# Shaping a minibinder against dTDP-4-dehydrorhamnose 3,5-epimerase

The starting design is a 76-residue minibinder that lays its first strand alongside a strand of its target, the bacterial enzyme dTDP-4-dehydrorhamnose 3,5-epimerase. All structures and changes in binding here are computed, and none is confirmed by measurement.

Target sequence: MRNDQVLITKLKVIQVEGGDVKHAFKSSEDSFKGFGEAYFSSIKAGHIKGWKRHTKMTCNLIVPIGTVKFVVGTEESGFKHFVIGEGNHCRISIPPDYWFAFKGVSDVDSLILNISDIEHSETESIKCDLDTFKYNWEN

Starting binder: NPQLVFNDGNITISLAYDDDEPIEEAVRDIVEEAIEAAAENGYTEEETVQLILDIIQAVLGVTEAEAERLYEEALQ

This is the structural model for those sequences.
């Protein structure tokens, strides 16, 4: 049962000599629902991963390197896309019961940070093949 | 349609556009929704424009310069 909307949050990038500081997630934000785990994953330029659906976890995804197209939706609502990464530093928060998939769209491989509100569990995590839902990745 | 919202660090805006519509219509929908939300929250003109550009970049995957071009075209 879905409880919340998919949320895109603009994040600060603080320019300093020697490199920038990219904000990720603060416990004081309304979208923070507790900490479960954090991990990095990567996706090669042009590659697509998914579909994945969580029944309990909220995923908070950030792309500090590269650029990633996220596609999110349900069978009932259809799917919408969001493009975040370098140059447009945002966090996408995906509540439970949304299907999502993602594609590396920058020329370089992309790094993704996931900060979730619960630890991963096989009992709430569902995957299906990319061709399960018809989505035009070229749009 | 999925419930989609954007937060610029201060306010939250619901986005009402379809992936299937032409890019020009998507940009106009974004502009209309962002202007309304910005006005309701007392944003300056400069803050409103930055909000619009941030949303266009996130939705369309374009640079800020291209977002500026798309925004200017939507005002015609």
């Amino acid at each position: 049962m879905r409880n919340d909307q998919v949320l895109i949050t603009k994040l600060k990038v603080i320019q300093v000599e020697g490199g920038d500081v990219k904000h990720a997630f603060k416990s004081s934000e309304d979208s923070f629902k507790g900490f479960g785990e954090a991990y990095f994953s990567s996706i090669k330029a042009g590659h697509i991963k998914g579909w994945k659906r969580h029944t309990k976890m909220t995923c908070n995804l950030i792309v500090p390197i590269g650029t990633v197209k996220f596609v999110v939706g349900t069978e009932e609502s259809g799917f919408k896309h969001f493009v975040i990464g370098e140059g447009n530093h945002c966090r996408i928060s995906i509540p439970p019961d949304y299907w999502f998939a993602f594609k590396g769209v920058s020329d370089v491989d992309s790094l993704i940070l996931n900060i979730s509100d619960i630890e991963h569990s096989e009992t709430e995590s569902i995957k299906c093949d990319l061709d399960t839902f018809k989505y035009n990745w070229e749009n | 349609n999925p419930q989609l919202v954007f937060n610029d660090g201060n306010i939250t805006i619901s986005l009402a556009y379809d992936d299937d519509e032409p890019i020009e219509e998507a940009v106009r929908d974004i502009v209309e929704e962002a202007i309304e939300a910005a006005a309701e929250n007392g944003y300056t003109e400069e803050e409103t424009v930055q909000l619009i550009l941030d949303i266009i970049q996130a939705v369309l995957g374009v640079t800020e310069a291209e977002a500026e071009r798309l925004y200017e075209e939507a005002l015609q």

Binder Gln3, Val5 and Asn7 form backbone hydrogen bonds along target Val6, Ile8 and Lys10, while binder Asp54 makes a salt bridge to that lysine. Binder Tyr17, Asp19, Ala58 and Val59 meet a second target strand, around Lys80 to Val83.

Each variant carries one or two swaps in the incumbent, the best binder so far.

## The paired strands and their surroundings

Problem: Does the variant with Asp8 to Thr and Tyr17 to Ala outperform the starting design?

Solution: No, it is predicted to bind far worse. Binder Tyr17 had a backbone hydrogen bond with target Lys80, and Asp8 only grazed target Lys10. The variant cannot be placed reliably, so neither swap can be singled out.

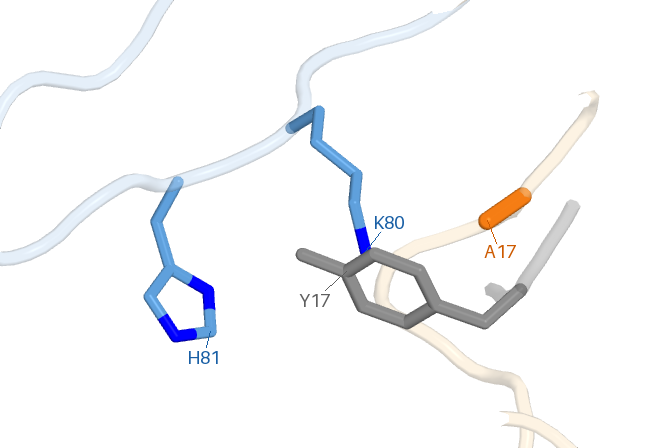
Tyr17 to Ala near target Lys80 and His81, with the old side chain gray, the new one orange and target residues blue. The close-ups each come from a single predicted structure, whose polar contacts are dashed; the discussion ignores those that don't recur across predictions.

Problem: Does Leu4 to Phe loosen the binder's hold?

Solution: No, the predicted hold becomes firmer, and this variant is the new incumbent. Phenylalanine keeps leucine's contacts with target Val6 and Phe82 and also reaches Ile8. The larger ring probably covers this hydrophobic patch better, even though binder Asn1 and Pro2 lose some contacts.

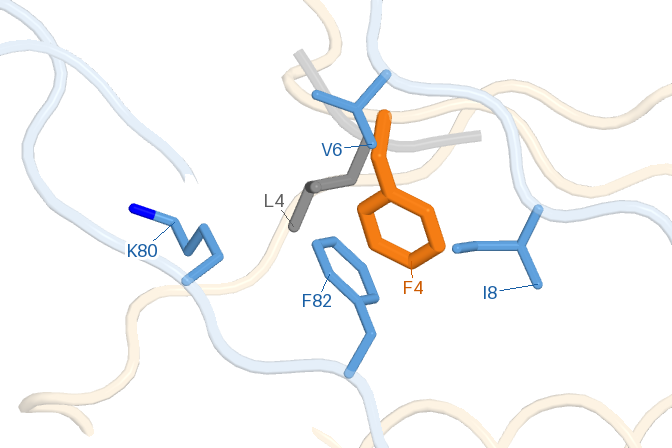
Leu4 to Phe among target Val6, Ile8, Lys80 and Phe82.

Problem: Were the binder to carry Phe4 to Leu and Asp18 to Ser, how would it fare?

Solution: Likely far worse than the incumbent. Leucine retains target Ile8 but gives up Val6 and Phe82, and serine loses a faint touch on target Lys80. Given the previous variant, losing the ring is the likelier cause.

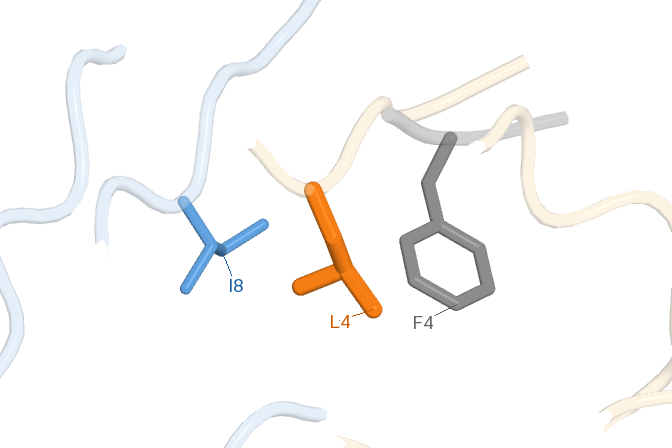
Phe4 to Leu beside target Ile8, with the old binder overlaid on the new pose.

Problem: Do Tyr17 to Gln and Ala58 to Ile improve on the incumbent?

Solution: No, predicted binding is worse, and the binder sits differently. Glutamine lacks tyrosine's hydrogen bonds to target Lys80 and His81. Binder position 58 trades its backbone bond with target Val83 for packing against Ile8 and Cys90.

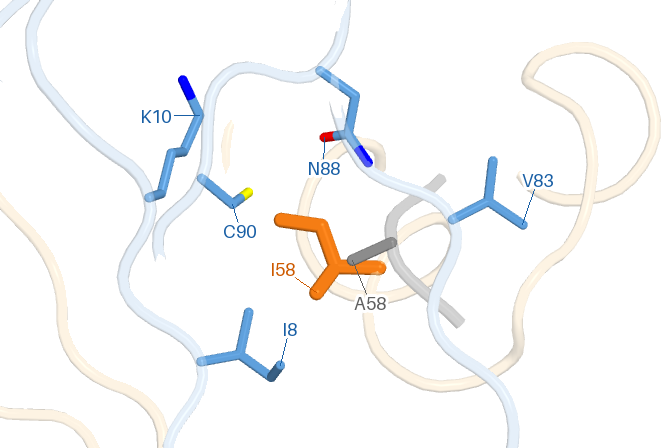
Ala58 to Ile with target Ile8, Val83 and Cys90.

Problem: Do Asp8 to Glu and Asp19 to Met weaken the hold?

Solution: Yes, the predicted hold is greatly reduced. Binder Asp19 hydrogen-bonded to target His81 and Tyr135, a role that methionine's nonpolar side chain is ill suited to fill. In a shifted pose, Met19 lies against target Lys80 and Tyr98, and Glu8 brushes target Lys26.

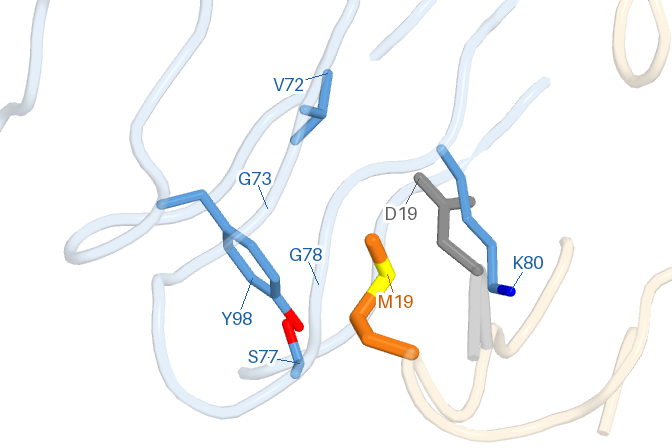
Asp19 to Met near target Lys80 and Tyr98, with the old binder overlaid on the new pose.

Problem: How would the binder fare with Phe6 to Met and Val59 to Asn?

Solution: Likely far worse, with no dependable pose. Binder Phe6 rested on target Ile8, and Val59 made a backbone hydrogen bond with target His81. Either swap could be responsible.

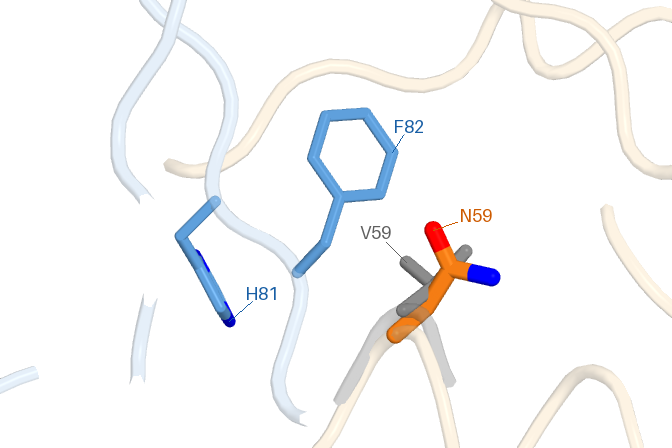
Val59 to Asn beside target His81 and Phe82.

Problem: Does the variant with Phe4 to Val and Phe6 to Leu outperform the incumbent?

Solution: No, it is predicted to fall far short and finds no convincing placement. The rings together covered target Val6, Ile8 and Phe82. Both replacements are nonpolar but smaller, suggesting that hydrophobicity alone is not enough.

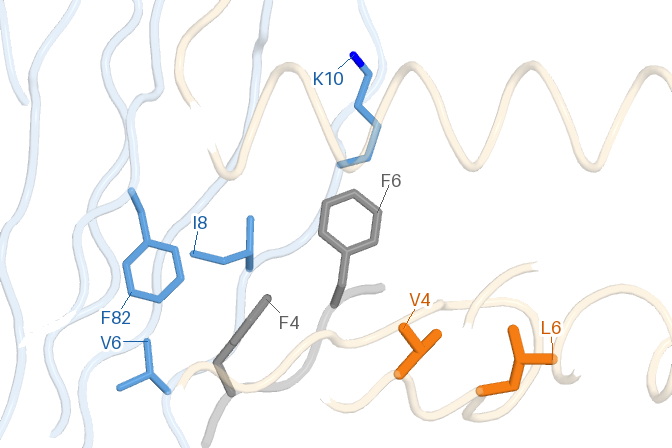
Phe4 to Val and Phe6 to Leu, overlaid on the earlier pose, with target Val6, Ile8, Lys10 and Phe82.

Problem: Do Asp19 to Lys and Gly61 to Ile reduce the binder's grip?

Solution: Yes, the predicted grip falls sharply, and the pose becomes uncertain. Lysine puts a positive charge where aspartate lay against target Lys80 and His81, so repulsion is plausible. Replacing the flexible glycine near target Val83 may also matter.

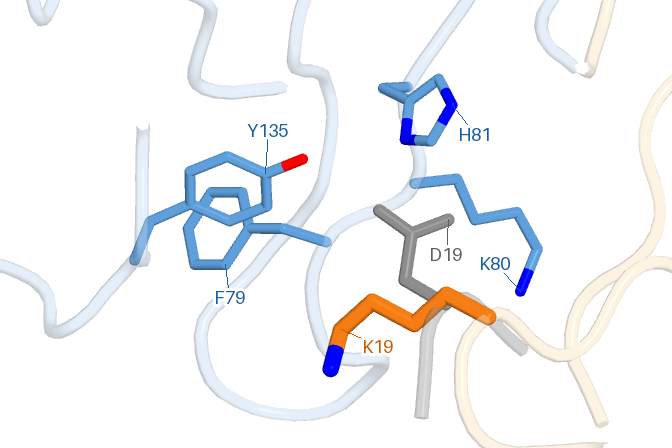
Asp19 to Lys with target Phe79, Lys80, His81 and Tyr135.

Problem: Were the binder to carry Pro2 to Ile and Val59 to Ser, how would it compare?

Solution: Likely on par with the incumbent, which stays. The binder shifts, leaving Ile2 without a lasting contact. Ser59 skims target Ile8, His81 and Phe82 without valine's backbone bond to His81. These contacts do not explain the tie.

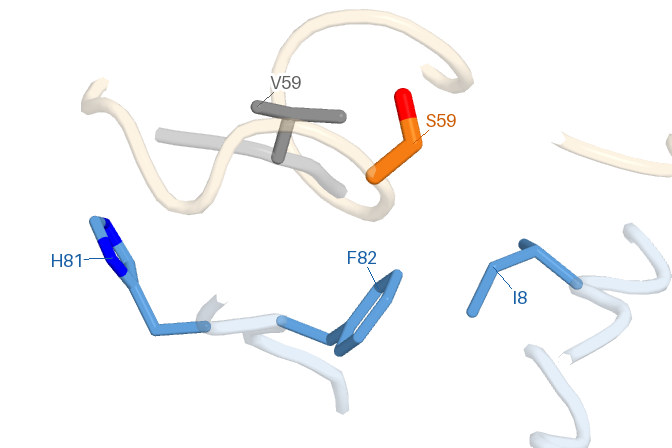
Val59 to Ser near target Ile8, His81 and Phe82.

## The binder's N-terminal segment and nearby loops

Problem: Do Gln3 to Pro and Phe6 to Tyr beat the incumbent?

Solution: Yes, predicted binding is far better, and both swaps carry forward. Tyrosine rests on target Ile8 as phenylalanine did, and binder position 3 still makes only glancing contact. Elsewhere, binder Asn1 regains target Ser77 and Lys80, and Pro2 meets target Gly73, although Asp19 loses its bond to target Tyr135. Proline may steady the N-terminus, but its effect cannot be separated from tyrosine's.

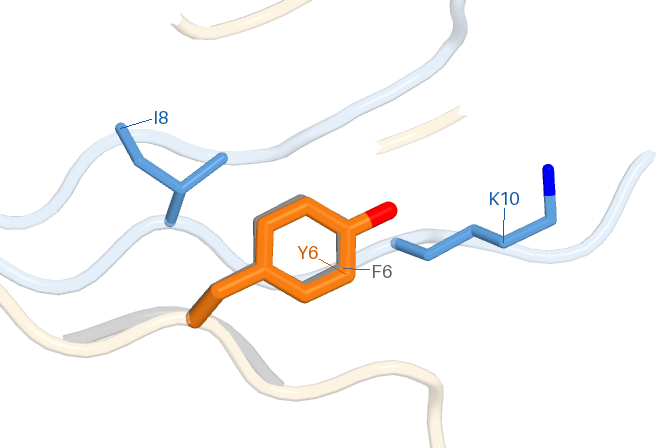
Phe6 to Tyr beside target Ile8 and Lys10.

Problem: Do Pro3 to Gln and Val59 to Ile loosen the hold?

Solution: Yes, the modelled hold is much weaker. Glutamine gains a hydrogen bond to target Gln5, but isoleucine lacks valine's packing against target Phe82. Binder Asn1 and Pro2 also lose packing, which fits a steadying role for Pro3 without proving it.

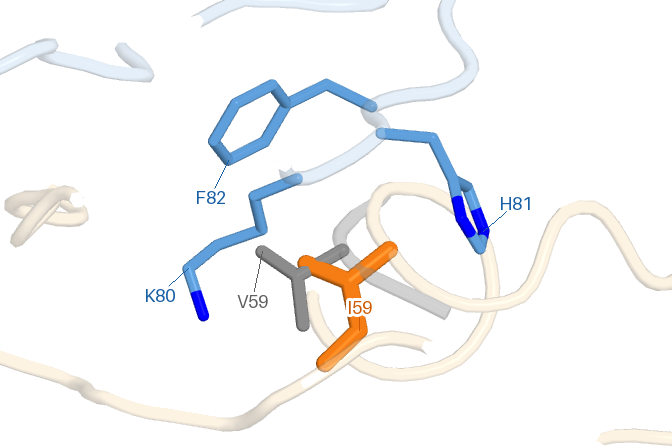
Val59 to Ile with target Lys80, His81 and Phe82.

Problem: How would a variant with Pro2 to Phe and Val5 to Ile fare?

Solution: Likely better, and it becomes the incumbent. Phenylalanine reaches target Val6, Val72 and Phe82, hydrophobic residues that proline missed, while keeping Gly73, Lys80 and Tyr98. Isoleucine repeats valine's contacts. The added packing may explain the gain, though neither swap is tested alone.

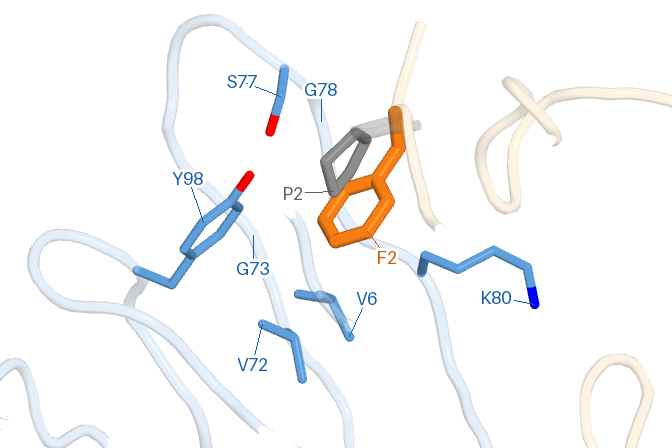
Pro2 to Phe among target Val6, Val72, Gly73, Lys80 and Tyr98.

Problem: Does the Asp19 to Tyr variant outperform the incumbent?

Solution: No, it is predicted to underperform. Tyrosine settles against target Ser77, Gly78 and Lys80, abandoning aspartate's hydrogen bonds with Phe79, His81 and Tyr135. A new bond to the target's Ser77 backbone apparently cannot replace that network.

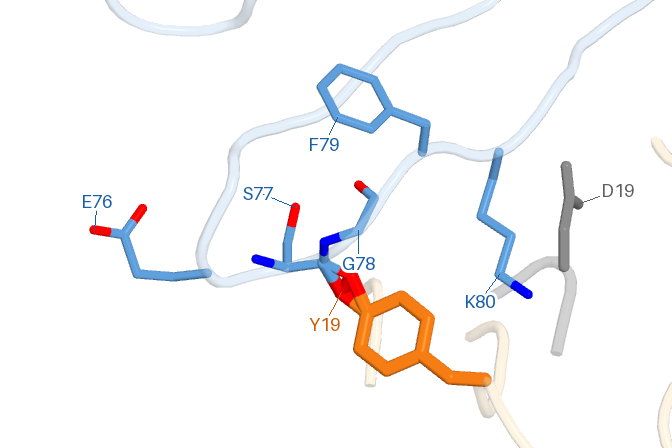
Asp19 to Tyr near target Ser77, Gly78 and Lys80, with the old binder overlaid on the new pose.

Problem: Do Pro3 to Tyr and Asp8 to Tyr reduce the hold?

Solution: Yes, the predicted hold drops steeply. Binder position 3 still lies against target Gln5, and position 8 now sits more fully on target Lys10, so the contacts do not account for the loss.

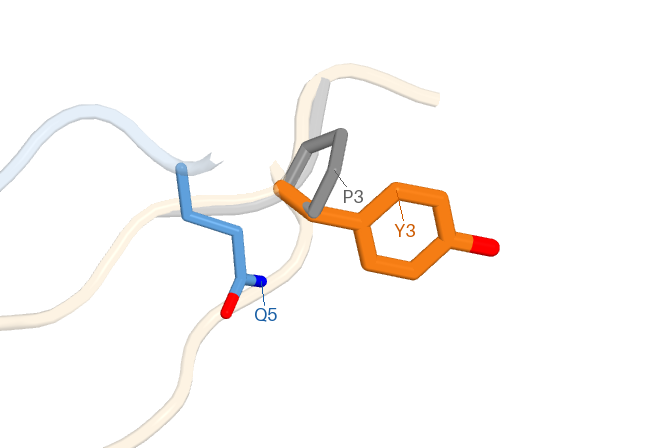
Pro3 to Tyr beside target Gln5.

## Around target Lys80 and Ile8

Problem: Were the binder to carry Tyr6 to Met and Tyr17 to His, how would it fare?

Solution: Likely far worse. Methionine still meets target Ile8, but histidine scarcely reaches target Lys80, where tyrosine packed. Binder Asp19 and Leu60 also lose backbone bonds to target Phe79 and His81, suggesting a looser fit along that strand.

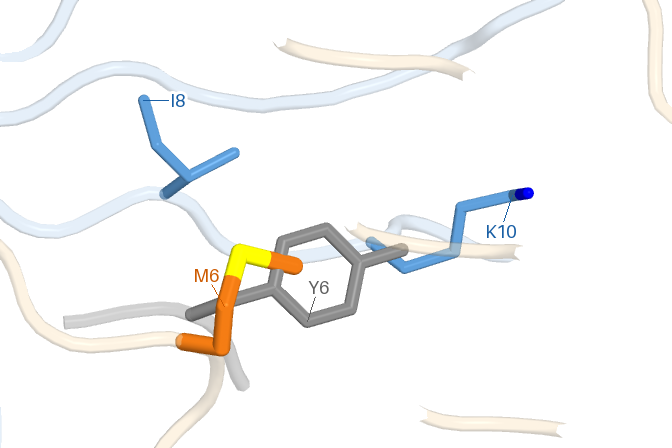
Tyr6 to Met beside target Ile8 and Lys10.

Problem: Do Phe2 to Pro and Tyr17 to Lys improve on the incumbent?

Solution: No, predicted binding is far worse. Proline gives up target Val6, Val72, Gly73 and Phe82, while the new lysine brings its positive charge close to target Lys80. Lost packing and repulsion may both contribute.

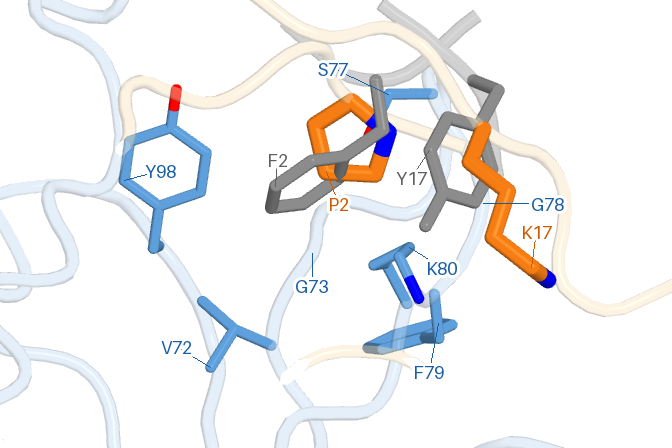
Phe2 to Pro and Tyr17 to Lys with target Val72, Gly73, Ser77, Lys80 and Tyr98.

Problem: Do Tyr17 to Ile and Val59 to Ala weaken the grip?

Solution: No, the predicted grip is firmer, and both swaps are kept. Isoleucine still lies against target Lys80, perhaps suiting its hydrocarbon stem. Alanine keeps the backbone bond to that lysine but loses target Phe82, and binder Phe2 adds target Ser77. The contacts offer no clear reason for the gain.

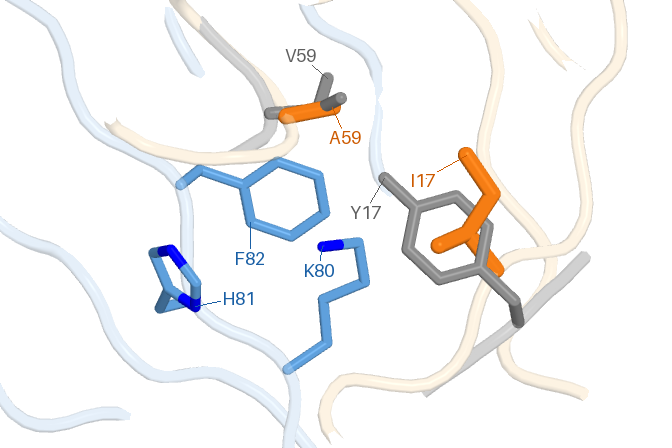
Val59 to Ala and Tyr17 to Ile with target Lys80, His81 and Phe82.

Problem: How would the binder do with Phe2 to Glu and Gly61 to Trp?

Solution: Likely far worse, with no trustworthy pose. Glutamate's charge probably suits the largely hydrophobic site around target Val6, Val72 and Phe82 poorly. Tryptophan may also crowd the spot where glycine grazed target His81 and Val83.

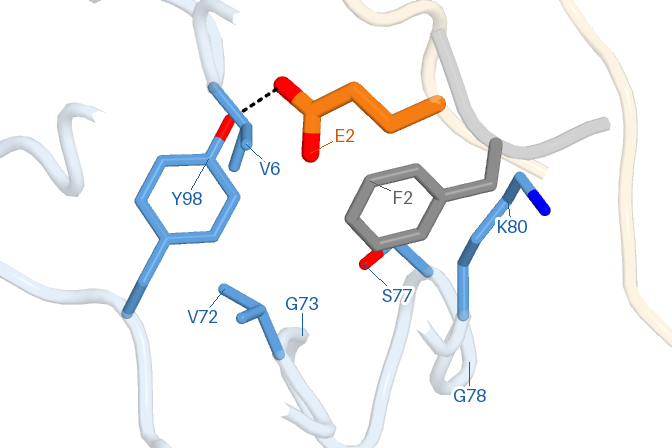
Phe2 to Glu among target Val6, Val72, Lys80 and Tyr98.

Problem: Does the Tyr6 to Gln variant outperform the incumbent?

Solution: No, it is predicted to underperform by a wide margin. Tyrosine's packing against target Ile8 disappears, glutamine finds no stable partner, and the binder moves. This lone swap suggests that the ring helps hold the strand in place.

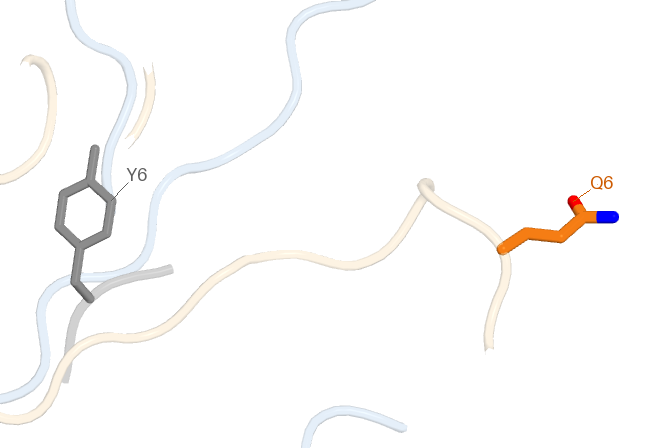
Tyr6 to Gln, with the old binder overlaid on the new pose.

## The whole interface

The best design carries Pro2 to Phe, Gln3 to Pro, Leu4 to Phe, Val5 to Ile, Phe6 to Tyr, Tyr17 to Ile and Val59 to Ala. It is predicted to bind far better than the start, with a confidently modelled interface.

Final binder: NFPFIYNDGNITISLAIDDDEPIEEAVRDIVEEAIEAAAENGYTEEETVQLILDIIQAALGVTEAEAERLYEEALQ

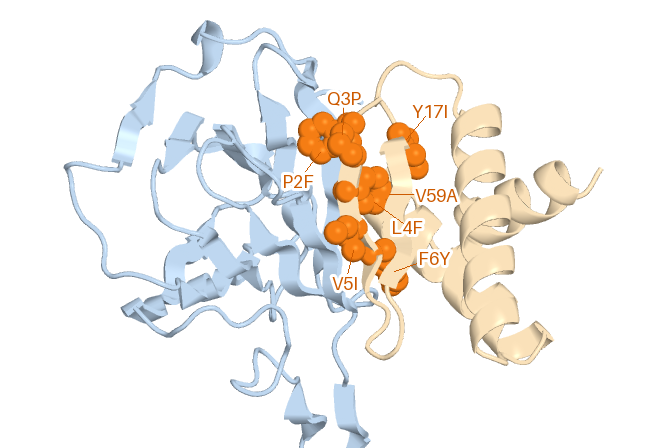
The final complex, with the target pale blue, the binder pale orange and side chains that differ from the start as orange spheres.

The predictions favor a binder strand paired through positions 5 and 7 with the backbone of target Val6, Ile8 and Lys10. Aromatic rings at binder positions 2, 4 and 6 cover the hydrophobic surface of target Val6, Ile8, Val72 and Phe82, and single swaps support the rings at 4 and 6. The predictions also favor binder Asp19, which makes a salt bridge to target Lys80 and hydrogen bonds to His81 and Tyr135.

Binder Pro3, Ile17 and Ala59 are favored too, though only on the evidence of paired swaps. The second helix completes the interface, with binder Asp54 against target Lys10 and backbone bonds from positions 58 to 60.

The predictions argue against shrinking the aromatic rings or trading them for polar side chains, replacing binder Asp19, and placing positive charge beside target Lys80. Changes at binder Asp8 and Gly61 also deserve caution, although each was tried only alongside another swap.